Mutating a minibinder against a bacterial excinuclease ATPase subunit

A phenylalanine on a surface loop was the most distinctive residue of this site on the target, a bacterial excinuclease ATPase subunit. A leucine lay on a neighbouring loop, and an arginine on the strand leading up to the phenylalanine. The binder was a 76-residue miniprotein. None of these binders was made or assayed, and the structures and binding effects are all predictions.

Target sequence: MKKMISVAVMAAATLASSAASAGNDMLKLPIEGAMAANDAQARLGNSVKFFFAGQPTPAVASKIITDKTSQRTNGFGKSPEKACNYVFLSAMLQLQKRAQDLGADAVINIVSNFKNVEFASATEFECADGALMAGVALKGDFVKLAK

Starting binder: DNLELLKEFKPIEEEEDPDHEGEYIRVYFDKKTKKHIGEYKLSGYIFRNVLSPEEVKIFFSALKNLEKEGKIKLIQ

In the starting model, the binder's helix lay against target Phe76 and Leu132, while its strands met the target stretch from Arg72 to Asn74. A polar binder loop reached target Thr69, Ser70, Arg72 and Lys115. Each mutant was made from the incumbent, the best design up to that point, and compared with it.

F59S ranked far worse than the starting design. Phe59, in the binder's helix, had rested against both Phe76 and Leu132 of the target, and with serine there the binder could not be placed reliably. A small hydroxyl side chain probably could not fill the hydrophobic space between those target loops.

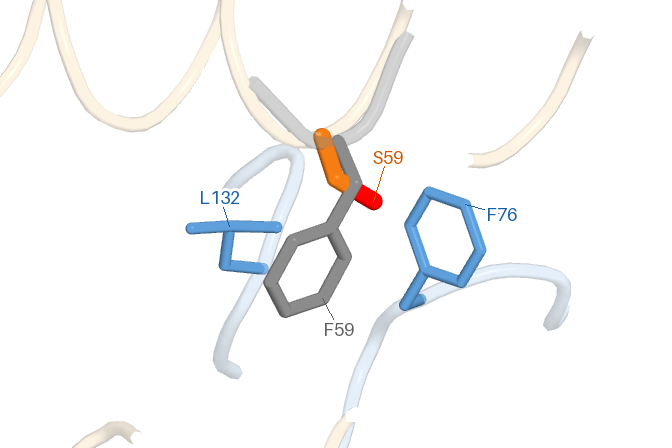
F59S laid onto the earlier pose, with the old side chain in gray, the new one in orange, and target Phe76 and Leu132 in blue. Each close-up shows one of several predicted models, with close polar atoms joined by dashes; the text goes by what most predictions agree on, which may be fewer bonds.

P18E was predicted to be harmless, but brought no gain and was not kept. Neither proline nor glutamate at this binder loop position made a lasting contact with the target. Elsewhere, hydrogen bonds to target Gln71 and Arg72 appeared, and the one from binder Asn49 to target Asn74 disappeared, with no evident net effect.

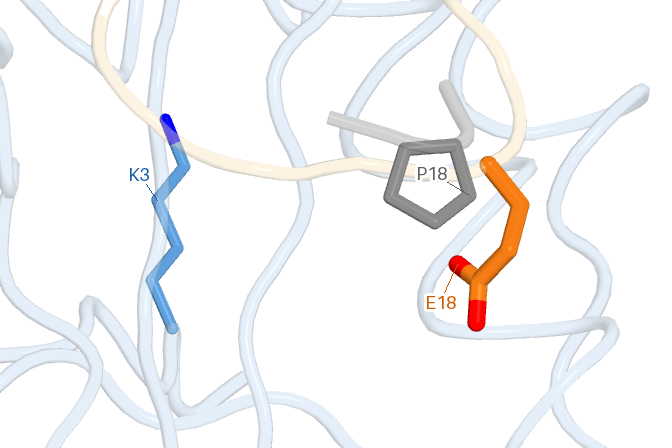
P18E, shown with target Lys3.

I58L scored level with the incumbent, so Ile58 stayed. Both side chains leaned on target Phe76 from the binder's helix, which suggested that this contact could accept either branching pattern in a hydrocarbon of the same size.

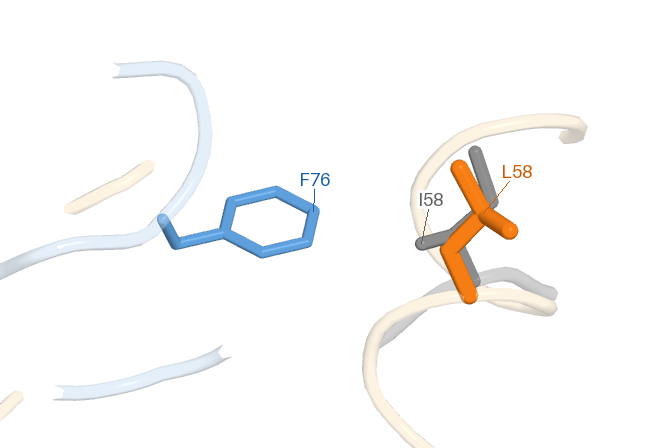
I58L beside target Phe76.

E14Y was strongly disfavored by the calculation. Glu14, in the binder's polar loop, had formed a salt bridge with target Lys115, and the mutant gave no trustworthy complex. The cause may have been the lost charge, the difficulty of fitting a bulky ring into that loop, or both.

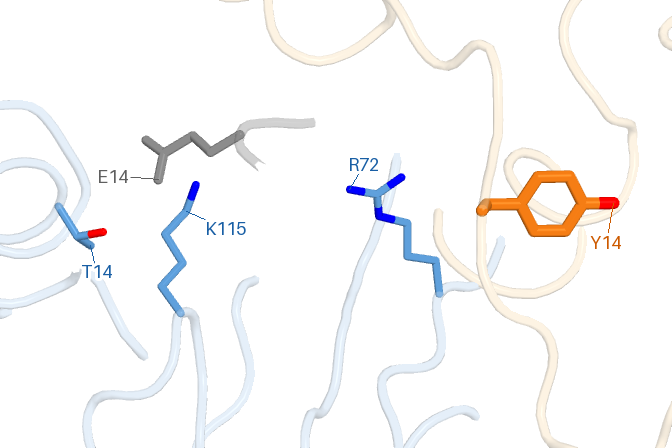
E14Y superposed on the earlier pose, with target Thr14, Arg72 and Lys115.

For Y40N, the predicted effect was large and negative. From the binder's third strand, Tyr40 had laid its ring against target Asn74 and Leu132 and hydrogen bonded to the Leu132 backbone. The mutant's position on the target was uncertain. Asparagine can also make hydrogen bonds, but it was presumably too short and polar to replace the ring.

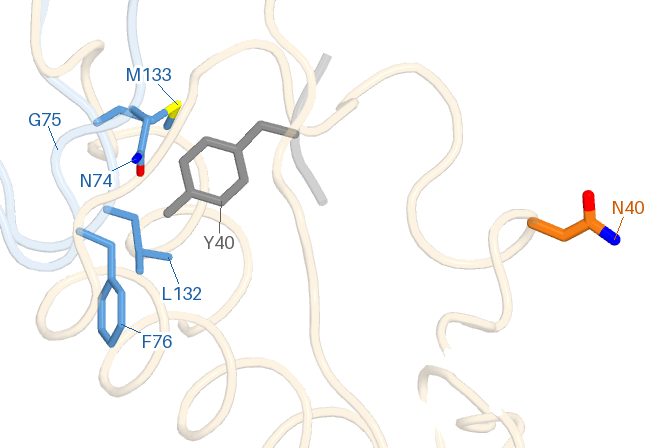
Y40N on the earlier pose, among target Asn74, Phe76, Leu132 and Met133.

E55Q ranked better and became the incumbent. Glutamine lay against target Phe76 just as the glutamate in the binder's helix had, and a neutral amide is plausibly easier to hold beside an aromatic ring than a carboxylate, which prefers water. Binder His20 also settled against target Ser70. Meanwhile the salt bridge from binder Glu14 to target Lys115 vanished, so losing that bridge was unlikely to be the whole explanation for E14Y.

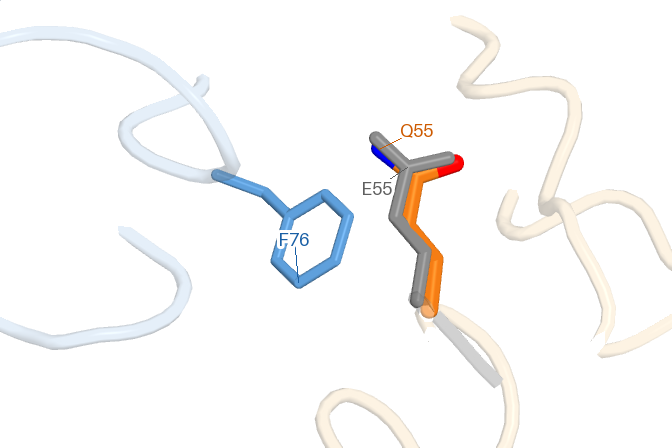
E55Q next to target Phe76.

Y45K left the ranking about where it was and was not adopted. Tyr45, on the binder's fourth strand, had only grazed target Gln71, and the lysine made similarly faint contact with target Tyr86 and Ser90. Binder His20 gained a hydrogen bond to target Arg72, without apparent benefit.

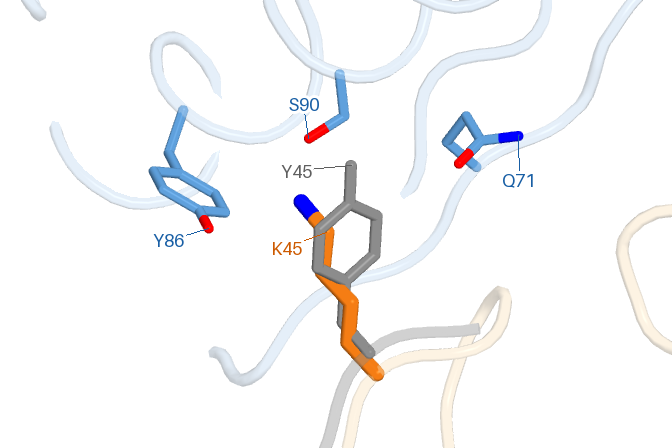
Y45K with target Gln71, Tyr86 and Ser90.

P11I was predicted to be helpful and was carried forward, making the incumbent E55Q+P11I. Proline on the binder's first strand had brushed target Arg72, and isoleucine brushed Met133 as well. The clearer changes were in the adjoining binder loop, where Glu14 regained its salt bridge with target Lys115 and His20 hydrogen bonded to target Arg72. Isoleucine suits a strand better than proline does, so it may have helped by positioning that loop.

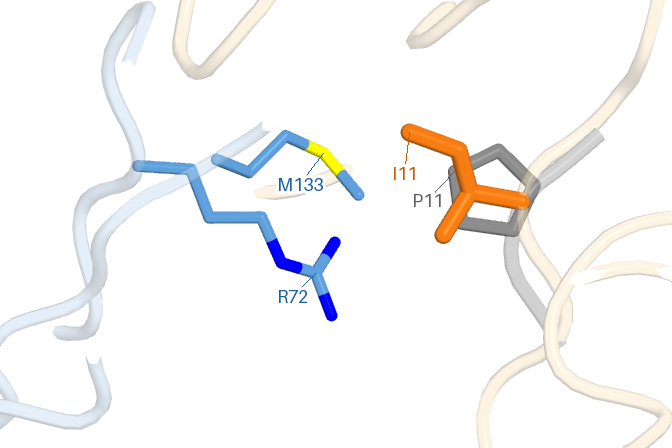
P11I near target Arg72 and Met133.

Y40F scored about the same as the incumbent, which kept its tyrosine. Phenylalanine gave up the hydrogen bond to the backbone of target Leu132 but still sat against that residue and Asn74. Taken with Y40N, this pointed to the ring as the valuable part of binder Tyr40, with the hydroxyl dispensable.

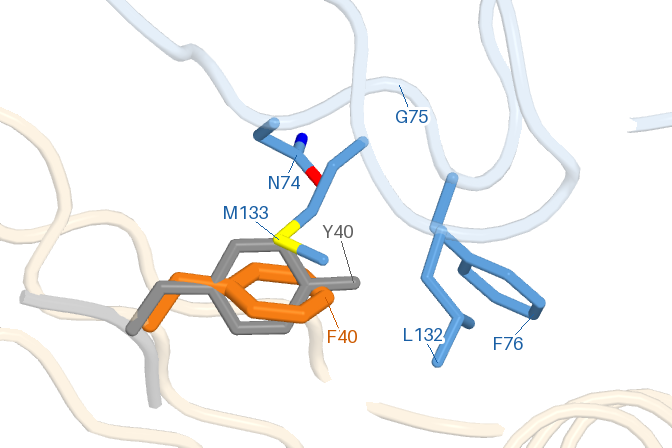
Y40F among target Asn74, Phe76, Leu132 and Met133.

F47S scored far below the incumbent. Phe47, on the binder's fourth strand, had covered target Thr73 and Asn74 and reached Tyr86 on a target helix. Serine yielded no dependable binding arrangement. As at binder position 59, removing the ring probably left a gap where a broad surface had joined separate parts of the target.

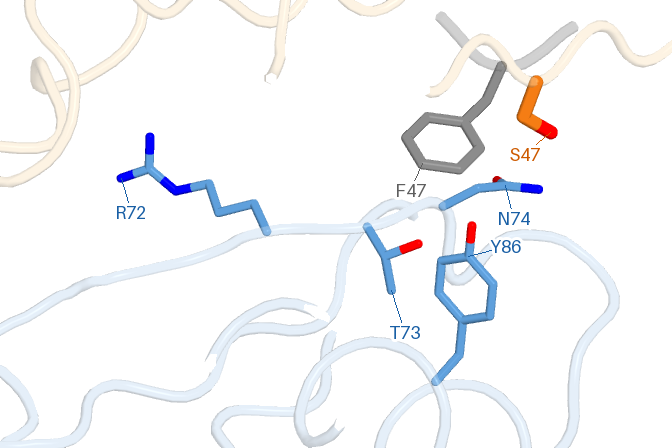
F47S overlaid on the earlier pose, with target Arg72, Thr73, Asn74 and Tyr86.

The predicted effect of V56A was neutral, and the incumbent stood. This position in the binder's helix had no persistent target contact with either side chain. Although it lay only a turn from Phe59, trimming it apparently took nothing from the interface.

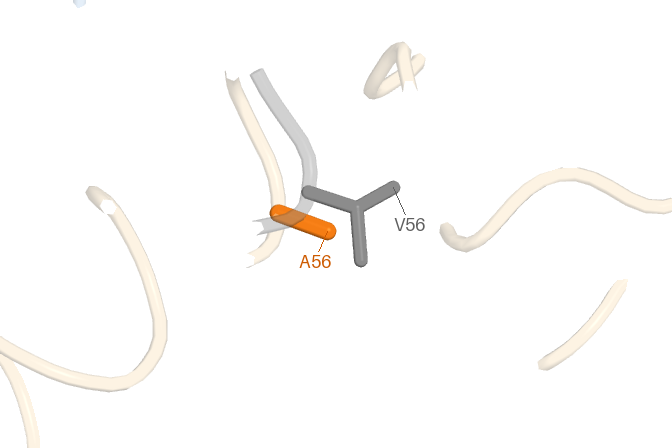
V56A, with no target residue close enough to be drawn.

L42K was predicted to be very harmful. Leu42, on the binder's third strand, had nestled against target Arg72, Thr73 and Met133, and the calculation could not settle on a placement for the mutant. Lysine likely both spoiled a nonpolar fit and brought a positive charge close to the arginine.

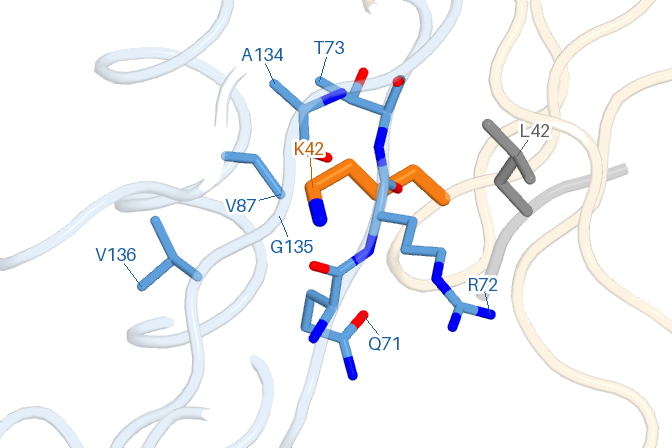
L42K on the earlier pose, with target residues including Gln71, Arg72, Thr73 and Val87.

N49M ranked alongside the incumbent and was not retained. Asn49, on the binder's fourth strand, had hydrogen bonded to target Asn74 and touched Phe76. Methionine lay against both without the hydrogen bond, while binder Ile11 and His20 made closer contact with target Met133 and Gln71, respectively. The added packing may have offset the lost bond, or the bond may have been worth little.

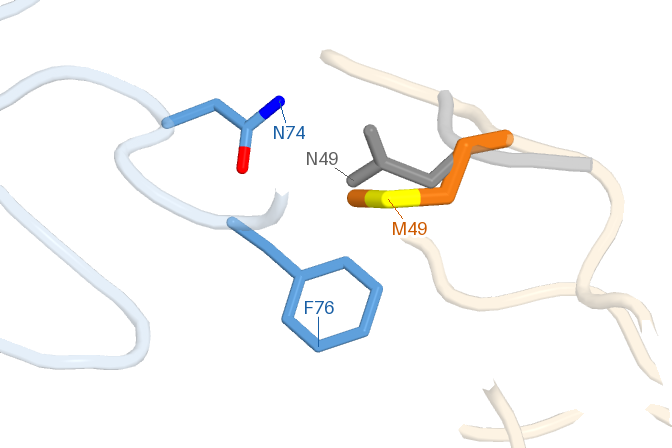
N49M beside target Asn74 and Phe76.

N49Y, at the same position, ranked worse. Tyrosine hydrogen bonded to target Asn74 and pressed against it, but lost the contact with Phe76, and extra packing elsewhere on target Met133, Lys115 and Gln71 did not compensate. Since asparagine and methionine both touched Phe76, that contact seemed to matter more here than the hydrogen bond.

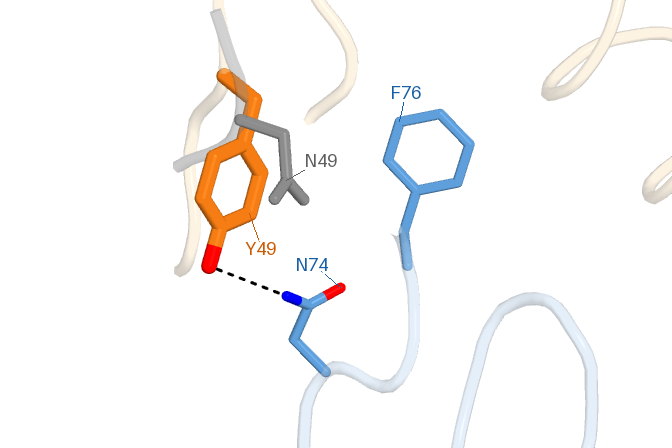
N49Y beside target Asn74 and Phe76.

The calculation heavily disfavored L51W. Leu51, in the loop before the binder's helix, had been among the side chains surrounding target Phe76. Tryptophan gave no credible complex despite being hydrophobic, perhaps because its large, rigid indole crowded the space that the target's ring needed.

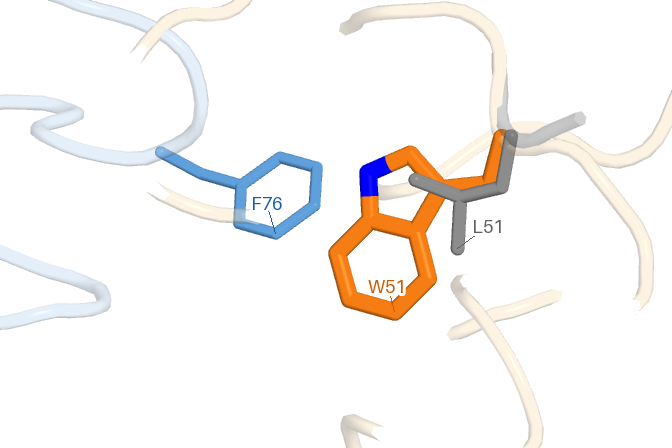
L51W superposed on the earlier pose, next to target Phe76.

E23F ranked far below the incumbent. Glu23, in the binder's polar loop, had made a salt bridge with target Arg72, and with phenylalanine the binding mode became uncertain. An aromatic ring can stack on arginine, but here it appeared to be no substitute for the carboxylate.

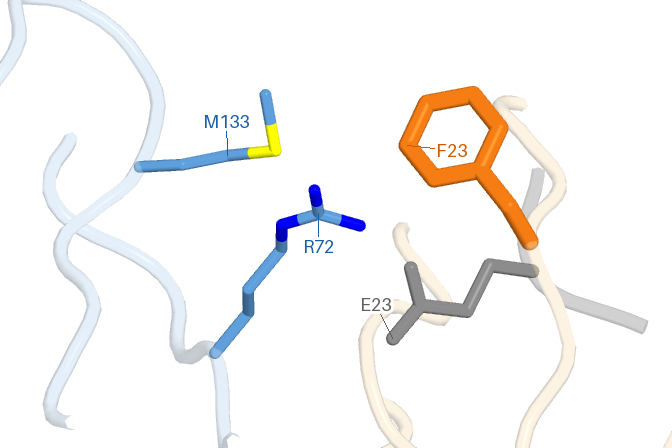
E23F on the earlier pose, with target Arg72 and Met133.

H20Y had a negative predicted effect. From the same binder loop, His20 had lain against target Ser70 and Arg72 and hydrogen bonded to both, including the Ser70 backbone. Tyrosine instead rested on target Gln71 and hydrogen bonded to Gln94. The longer side chain probably could not fit where the compact imidazole had, and its new partners seemed a poor exchange.

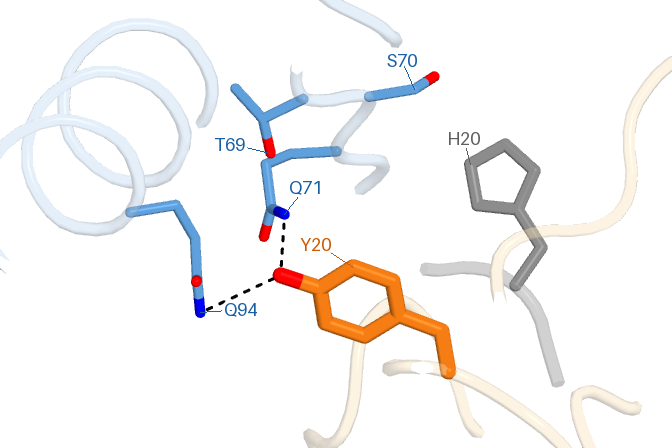
H20Y with the old binder laid onto the new pose, showing target Thr69, Ser70, Gln71 and Gln94.

E23K was predicted to be severely harmful. It replaced the binder's salt bridge partner for target Arg72 with a residue of the arginine's own charge, and no reliable complex emerged. Repulsion may have contributed, but neutral phenylalanine had also fared very badly, so the simplest common explanation was the loss of the acid.

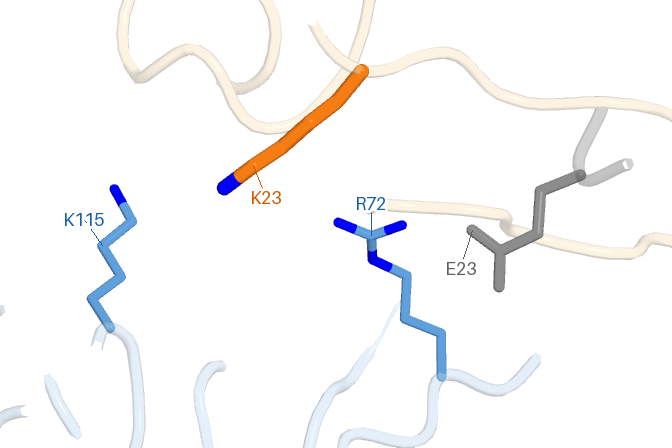
E23K overlaid on the earlier pose, with target Arg72 and Lys115.

Y45K, now made on E55Q+P11I, scored above the incumbent and was kept. Binder Tyr45 had no stable target contact in this background, and lysine again only skimmed target Tyr86 and Ser90, so the local contacts did not explain the gain. Farther away, binder Glu13 moved its salt bridge from target Arg72 to Lys115, taking over from Glu14, and hydrogen bonded to Arg72 through its backbone. The same mutation had been neutral before P11I, which suggested that its benefit depended on the background.

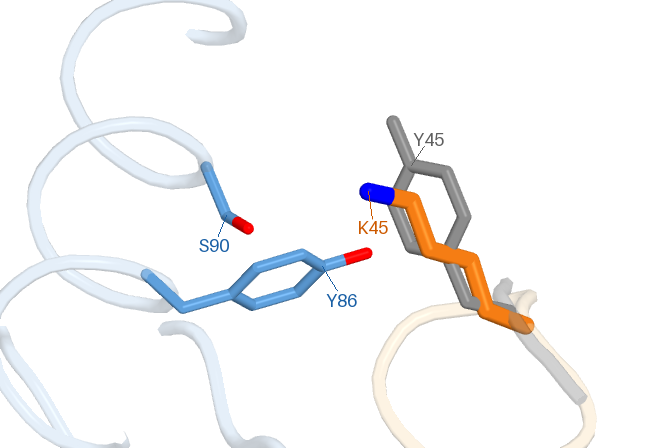
Y45K with target Tyr86 and Ser90.

The best design overall was therefore P11I+Y45K+E55Q. It ranked far better than the start, and its interface was predicted with confidence.

Final binder: DNLELLKEFKIIEEEEDPDHEGEYIRVYFDKKTKKHIGEYKLSGKIFRNVLSPEQVKIFFSALKNLEKEGKIKLIQ

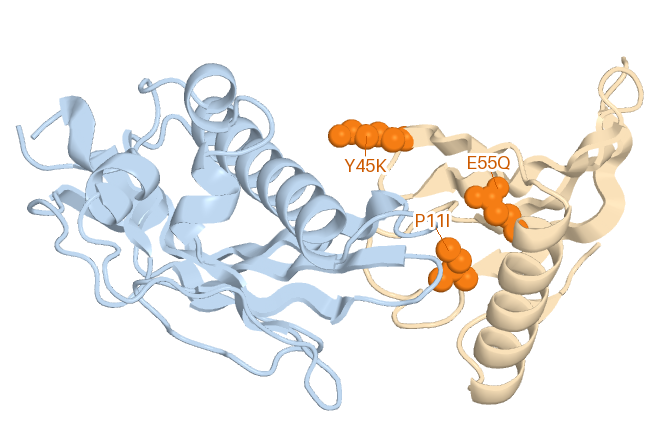
The whole final complex, with the target in pale blue, the binder in pale orange, and the side chains changed by P11I+Y45K+E55Q as orange spheres.

Against this target, the predictions favored a close hydrophobic fit around Phe76, Leu132 and the stretch from Arg72 to Asn74. On the binder, that meant aromatic rings at positions 40, 47 and 59, with either tyrosine or phenylalanine at 40, and leucines at 42 and 51. Around target Phe76, they accepted isoleucine or leucine at binder position 58 and asparagine or methionine at 49, and preferred glutamine to glutamate at 55. Binder Ala62, Leu63 and Leu66 also covered target Leu132, but were never varied.

On the polar side, the predictions favored binder Glu23 opposite target Arg72, His20 against target Ser70 and Arg72, and glutamate over tyrosine at position 14, near target Lys115. At the rim they preferred binder Ile11 and, once it was present, Lys45, although neither made much direct contact. The changes they argued against were shrinking the interface rings to small polar residues, putting lysine beside target Arg72, and introducing large aromatic side chains at binder positions 14, 20, 23, 49 or 51.